# Side-chain substitutions in a nanobody against head-tail joining protein

The target is head-tail joining protein: MASRFARATARANRVFMDRLTDGTATYTPVSGPALLEVPYQLDLSHEVYDQDQVAMRVATILLPVERVPESRQGDTVALPDRTWRVQQVLEDDGQWRRVWVS

The starting nanobody, numbered sequentially rather than by an antibody scheme, is: EVQLLESGGGEVQPGGSLRLSCAASGFTLGTVNSSWYRQAPGKQREWVSIIFNNGNTFYAESVKGRFTISRDNAKNTLYLQMSSLRAEDTAVYYCARLTIYPVRGKVKIENYWGQGTLVTVKP

Co-folded model of the target and the binder:
């Protein structure tokens, strides 16, 4: 079962996870219990484009949907150096959700 | 008809201040998100600041601490108070009605632009 393809895929996925996570956070929904040790990636200058390709650069946090099934405005993401507040979901592909934070 | 009319631009010395205004008609500013963008000569238009319909404000890093976005709902007018101006702030400043549509997988952003007002920071 452990084919050369399967081992190569597992190695590539591990590299992705290492590059995609900056550590773990505490995610606290506005209503509900805190979610502990949630992997995240912080991007302080994520670009969001309008219909004319004009960029807005905003701080975002990438979160795994498996660990954080929903995100709402007012939820908080406590990182080691500060706590961020969720303002807007920007992307959700079913595996990862990117939220605009302030 | 939706219209956004910027005013208040002009020439100013480095370190100076200006207040830009944007009079809105055809819609109520307090029901939508509003934003300021700018375009320097030879550069792409860039985002400066946004005020959400709930009053939350956010700023591009390059202007944080120097610019303040605000809204007067009674006058249906958006403002940008600029201080500690620098040469790199020279640009045409645009106000915009900004709409964020949550769609499957992504959001879409739509801007409805004003005509712009020129700010020149002279050496």
């Amino acid at each position: 079962m452990a084919s050369r393809f399967a081992r190569a895929t597992a190695r590539a996925n591990r590299v992705f996870m290492d590059r995609l996570t900056d550590g773990t956070a505490t995610y606290t929904p506005v209503s509900g219990p805190a979610l502990l040790e949630v992997p995240y990636q912080l991007d302080l200058s994520h670009e969001v484009y309008d219909q004319d390709q004009v960029a807005m650069r905003v701080a975002t946090i990438l979160l795994p949907v498996e660990r954080v099934p929903e995100s709402r405005q007012g939820d908080t993401v406590a990182l080691p150096d500060r706590t961020w507040r969720v303002q807007q979901v920007l992307e959700d592909d079913g595996q990862w959700r990117r939220v605009w934070v302030s | 008809e939706v219209q956004l009319l910027e005013s208040g631009g002009g020439e100013v010395q480095p370190g100076g201040s200006l207040r830009l205004s944007c009079a809105a008609s055809g819609f109520t500013l307090g029901t939508v998100n509003s934003s300021w963008y700018r375009q320097a000569p030879g550069k792409q238009r860039e985002w400066v600041s946004i005020i959400f319909n709930n009053g939350n404000t956010f700023y591009a890093e390059s202007v944080k601490g120097r610019f303040t976005i605000s809204r007067d709902n009674a006058k249906n007018t958006l403002y940008l108070q600029m201080s500690s101006l620098r040469a790199e702030d020279t640009a045409v400043y645009y106000c915009a009605r900004l709409t964020i549509y949550p769609v499957r997988g992504k959001v879409k952003i739509e801007n409805y632009w004003g005509q712009g007002t020129l700010v020149t920071v002279k050496p």

All structures here are computed rather than measured, and each effect comes from comparing how the predicted interfaces score.

## The CDR2 and CDR3 loops

The first candidate combines N54T and F58Q in CDR2 with K106V and I109Y in CDR3, and is predicted to be severely damaging. In the starting design, which serves as the baseline, binder F58 rests against target W100 and S102, while binder I109 meets target V48 and D50 and pairs its backbone with that of target Q51. Binder N54 and K106 only graze the target. The variant cannot be placed reliably, and no single substitution can be blamed.

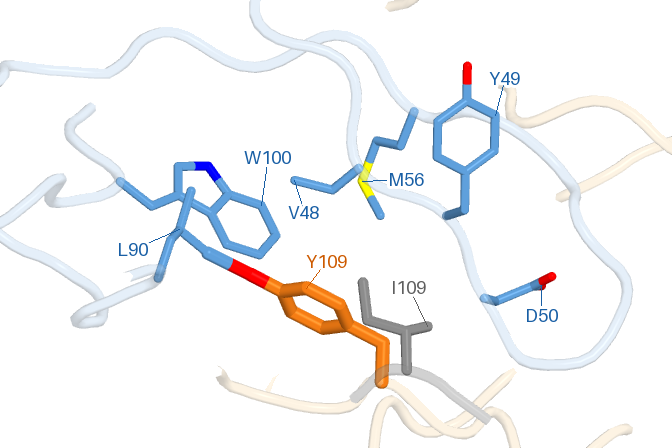
The I109Y site with target V48, D50, M56 and L90, showing the old side chain in gray, the new one in orange and target residues in blue. Each close-up shows one of several predicted models, with close polar atoms joined by dashes; the discussion ignores those that don't recur across predictions.

With N54I alone, computed binding goes down sharply. Binder N54 makes only glancing contact with target Q73, yet isoleucine leaves the complex without a dependable arrangement. So slight a contact does not explain the loss; perhaps the loop needs the polarity or backbone geometry that asparagine allows.

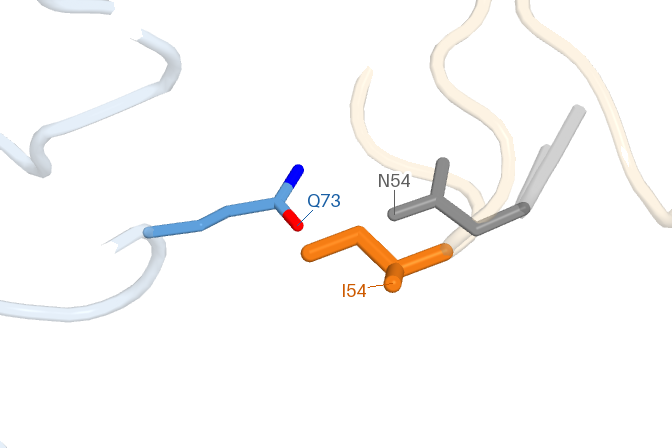
The binder's N54I substitution beside target Q73.

I100Y, in CDR3, is predicted to be advantageous. Binder I100 lies against target Q88, and the larger tyrosine keeps that contact while reaching target W100, which suggests a useful meeting of aromatic rings. Elsewhere, binder K106 gains contact with target E91, while binder F58 and L98 lose their packing with target W100 and M56, respectively. This candidate becomes the baseline.

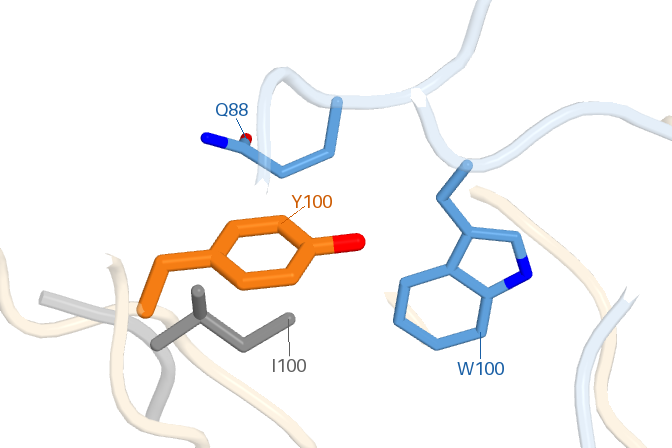
I100Y shown with target Q88 and W100.

The next candidate joins N56G in CDR2 to Y100I, P102L and E110I in CDR3, and is far superior by the score. Binder P102 has no lasting partner, whereas leucine settles against the nonpolar V89 and L90 of a target strand. Binder I110 fits against target Q51, which glutamate only brushes. Binder position 56 stays marginal, and the return to I100 gives up that position's contact with target W100.

New hydrogen bonds link binder Y37, N54 and N111 to target D50, Q87 and Q51, respectively, while binder R45 and K106 lose packing contacts. The added nonpolar contact and hydrogen bonds plausibly contribute, but the credit belongs to the set. All four substitutions enter the baseline.

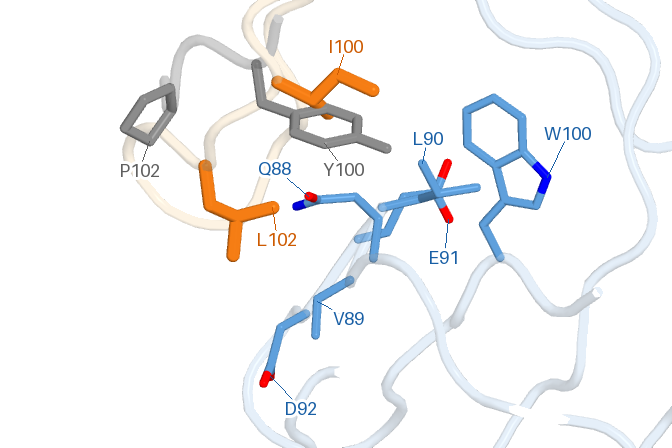
Y100I and P102L with the target's Q88 to D92 segment and W100.

## CDR2 opposite target Q73, Q87 and W100

Together, N53R, G56R, F58M and I100F are predicted to destabilize the complex greatly. In the baseline, binder N53 hydrogen-bonds to target Q73, binder F58 covers target V58, A59 and S102, and binder I100 meets target Q88. No credible bound structure emerges for the variant. Arginine in place of the tiny G56 could crowd the interface, though this candidate cannot separate that from the other changes.

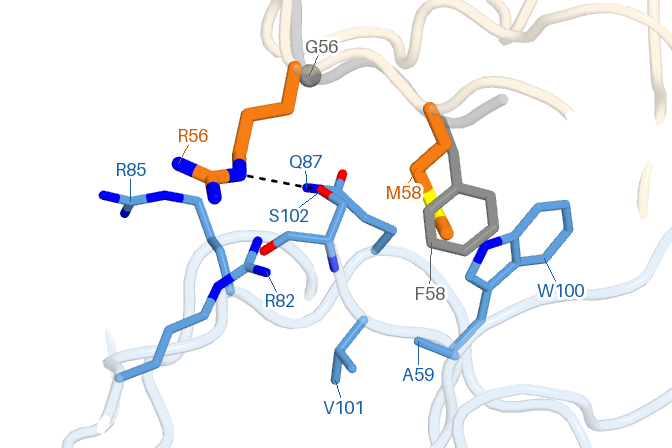
F58M and G56R among target A59, R85, Q87, W100 and S102.

The predicted effect of F52S is strongly negative. The ring of binder F52 lies against target Q87 and W100, and with serine the nanobody's position becomes uncertain. A small hydroxyl-bearing side chain probably cannot replace the broad nonpolar face that phenylalanine offers to tryptophan.

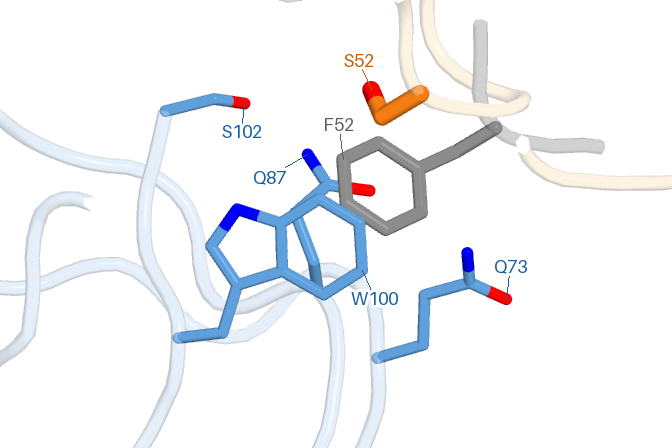
F52S with target Q73, Q87, W100 and S102.

A candidate carrying F52L, N54S, G105T and V107M is far inferior by the score. Besides the F52 ring, it alters binder N54, which now touches target Q73 and hydrogen-bonds to target Q87. It also changes binder G105 and V107, whose backbones pair with those of target D92 and L90. Such bonds need no particular side chain, but they do depend on loop shape. With no trustworthy structure for the variant, the cause remains open.

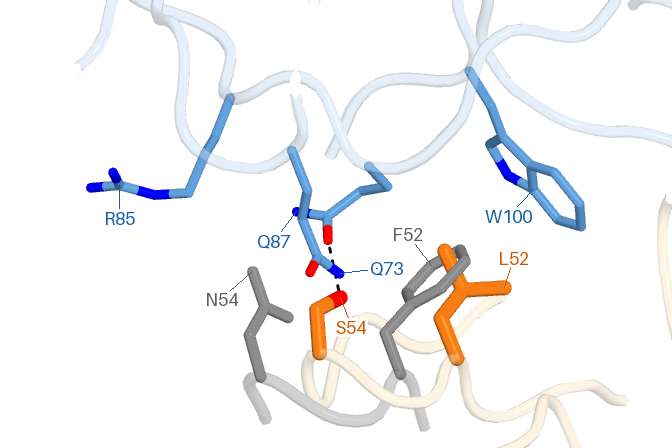
F52L and N54S with target Q73, R85, Q87 and W100.

Computed binding goes down with N53Y. Like asparagine, the tyrosine hydrogen-bonds to target Q73, and it also packs against that loop residue. The contacts do not account for the decline, a reminder that an extra contact need not improve a design.

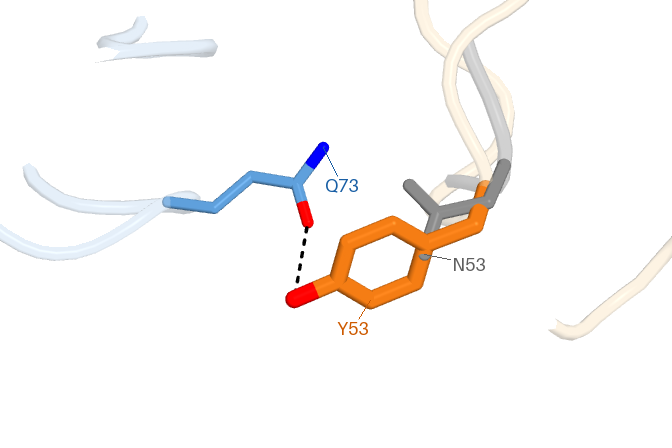
N53Y next to target Q73.

## Binder positions 58 and 53 in CDR2

F58L is predicted to be damaging. Phenylalanine spans target V58, A59 and S102, while leucine meets target W100 and S102. Binder L98 and I100 gain contacts with target M56 and W100, but binder Y37 and N111 lose hydrogen bonds to target D50 and Q51, and binder L102 leaves target L90. The cost may lie in this wider readjustment.

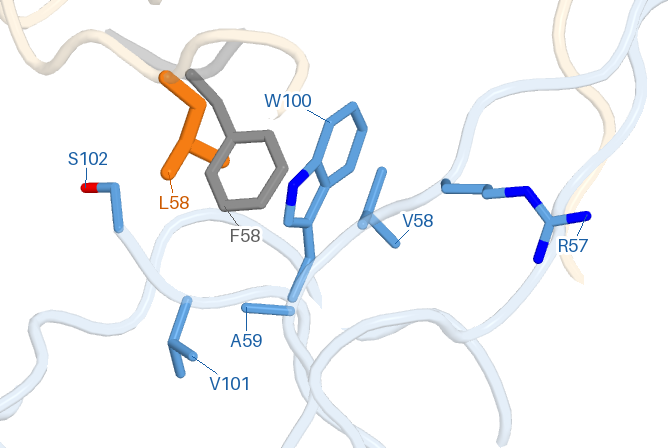
F58L with target V58, A59, W100 and S102.

At the same position, F58T is predicted to be tolerated, scoring about level with the baseline. Threonine merely skims target W100, and a hydrogen bond from binder N111 to target Q51 disappears. An aromatic ring therefore seems dispensable here, although the baseline keeps F58.

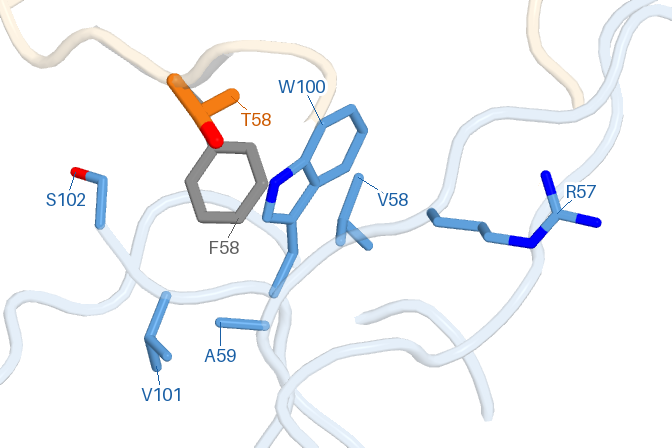
F58T shown against target V58, A59, W100 and S102.

F58N is inferior by the score. Asparagine trades the ring's packing for hydrogen bonds to target W100 and the backbone of target V101. As with leucine, binder L98 and I100 gain contacts, while binder Y37 loses its bond to target D50 and binder L102 leaves target L90. Binder I110 also parts from target Q51. Threonine causes none of these losses, which suggests that preserving the rest of the interface matters more than the local contacts of position 58.

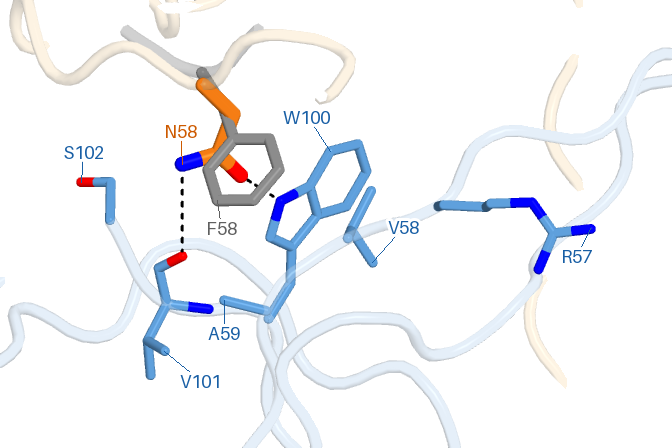
F58N with target V58, A59, W100, V101 and S102.

With N53R alone, computed binding is essentially unchanged. Arginine maintains the hydrogen bond to target Q73, so size alone is unlikely to explain the result for tyrosine. N53R is also unlikely to be the sole cause of the decline in the earlier combination that contains it. The baseline retains N53.

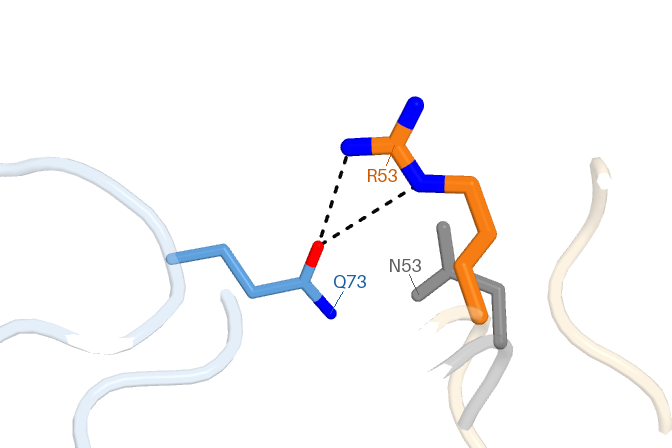
N53R beside target Q73.

## Nonpolar packing at target W100, L90 and M56

The combination of F52Y, Y101D, L102I and G105K has a strongly negative predicted effect. Binder Y101 has no consistent partner, but the other three positions do: F52 meets target Q87 and W100, L102 meets target V89 and L90, and G105 bonds to the backbone of target D92. The variant has no well-defined placement, so disturbance at any of these sites could be responsible.

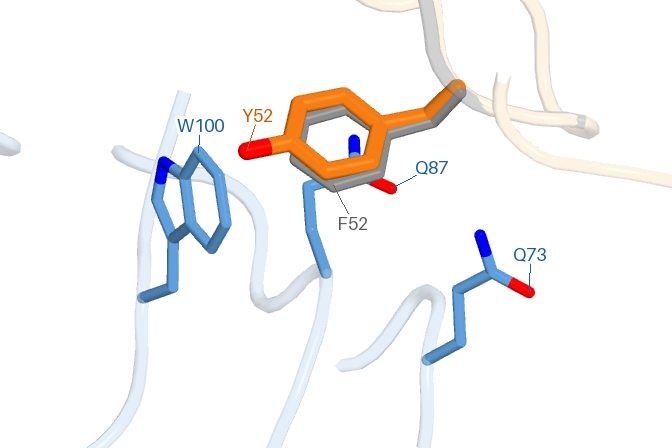
F52Y with target Q73, Q87 and W100, with the variant superimposed on the baseline's pose.

L102M is predicted to be tolerated, with no clear gain or loss. Methionine preserves leucine's contacts with target V89 and L90 and extends to target E91. Meanwhile, binder N111 gains packing against target D50 and loses a hydrogen bond to target Q51. Either nonpolar side chain appears to suit this patch, and L102 stays in the baseline.

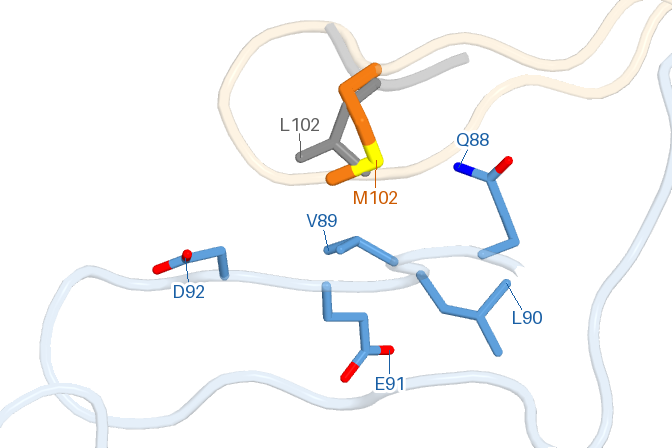
L102M along target Q88, V89, L90, E91 and D92.

F52I is predicted to destabilize the complex severely. The phenylalanine that meets target Q87 and W100 is gone, and no reliable binding arrangement remains. Since isoleucine and serine both fare so poorly, hydrophobicity alone seems insufficient; the site probably requires the flat shape and reach of the ring.

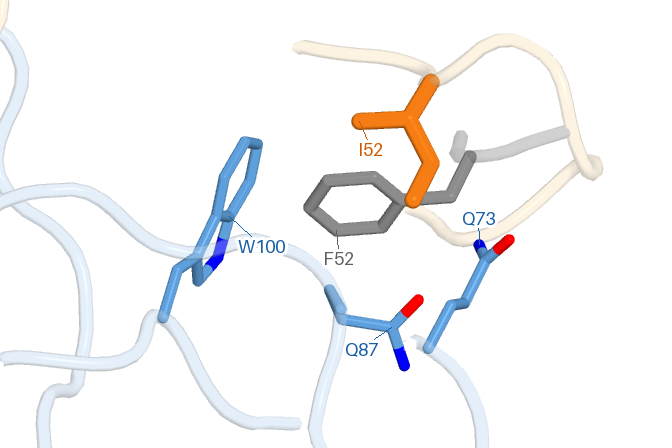
F52I with target Q73, Q87 and W100.

With L98M, near the base of CDR3, computed binding goes up. Leucine scarcely reaches target M56, whereas methionine packs against it. The longer, unbranched chain plausibly adapts better to this nonpolar neighbor, and the gain comes despite a lost hydrogen bond between binder framework residue W113 and target D52. M98 is carried into the baseline.

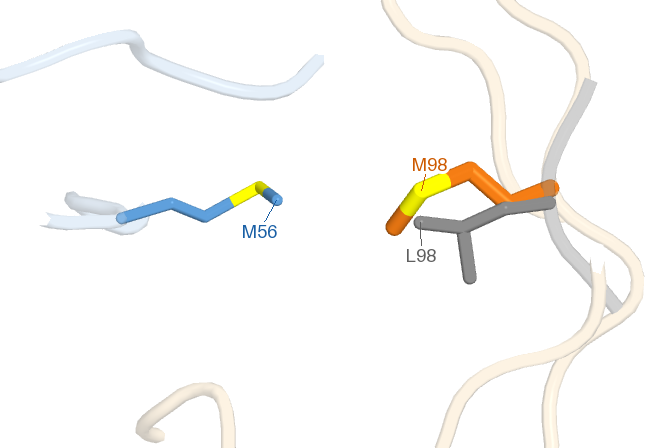
L98M beside target M56.

## CDR2 packing and the CDR3 backbone

F52T, F58V, V107F and N111L together are predicted to be highly damaging. They remove two binder rings, F52 and F58, that both touch target W100 in this baseline. They also enlarge binder V107, which lies against target L90, and remove the amide through which binder N111 hydrogen-bonds to target D50. The new contacts cannot be assigned with confidence. The result fits the sensitivity of position 52 without isolating it.

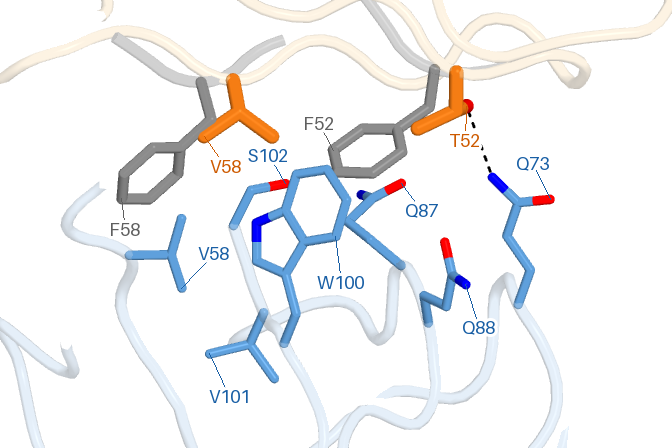
F58V and F52T with target V58, Q87, W100 and S102.

A candidate with I50V, F52Y, F58L and L102I is far inferior by the score. Locally, binder Y52 looks well accommodated: it keeps the contacts with target Q87 and W100, reaches target S102 and hydrogen-bonds to the tryptophan. However, binder position 50 exchanges target W100 for M56, binder L58 retains only target V58, and binder I102 makes only faint contact with target Q88 and V89.

Binder G105 and V107 also lose their backbone bonds to target D92 and L90, and binder Y37 loses its bond to target D50. These losses probably outweigh the gains, which include new packing by binder R45, W47 and I100, but they cannot be traced to one substitution.

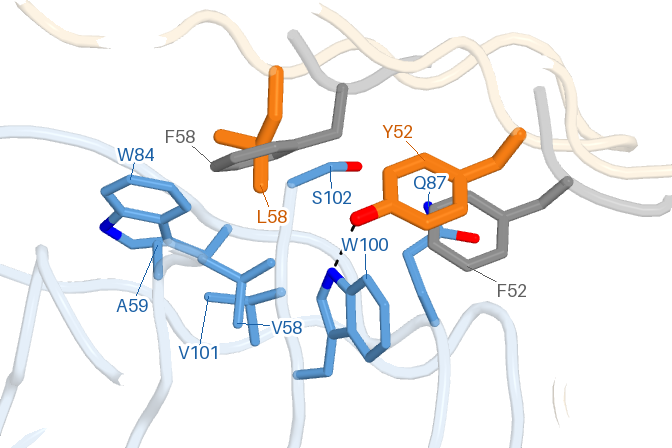
F58L and F52Y among target V58, A59, Q87, W100 and S102.

## The interface as a whole

The best design of the series carries N56G, L98M, P102L and E110I. It is far superior to the starting nanobody by the score, and its interface is predicted with confidence.

Its sequence is: EVQLLESGGGEVQPGGSLRLSCAASGFTLGTVNSSWYRQAPGKQREWVSIIFNNGGTFYAESVKGRFTISRDNAKNTLYLQMSSLRAEDTAVYYCARMTIYLVRGKVKIINYWGQGTLVTVKP

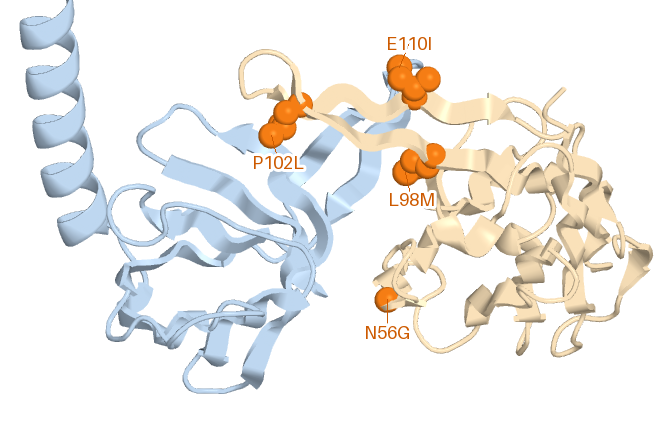
The whole final complex, with the target in pale blue, the binder in pale orange and side chains that differ from the start as orange spheres.

In CDR2, the predictions favor phenylalanine at binder position 52, against target Q87 and W100, with binder I50 also meeting the tryptophan. They favor asparagine at 54, which in the best design bonds to target Q87, and accept asparagine or arginine at 53, facing target Q73. Position 58 takes phenylalanine or threonine.

In CDR3, they favor methionine at 98 against target M56, and leucine or methionine at 102 against target V89 and L90, although L102, like G56 and I110, shows its advantage only as part of a group. The best design pairs the backbones of binder G105, V107 and I109 with target D92, L90 and Q51. Binder Y37 and N111 supply hydrogen bonds to target D50, and binder W47 covers target M56 and V58.

The predictions disfavor serine or isoleucine at binder position 52, isoleucine at 54, tyrosine at 53, and leucine or asparagine at 58. More generally, they argue against changes that win a local contact while loosening CDR3 from the target strand around L90 and breaking the bond between binder Y37 and target D50.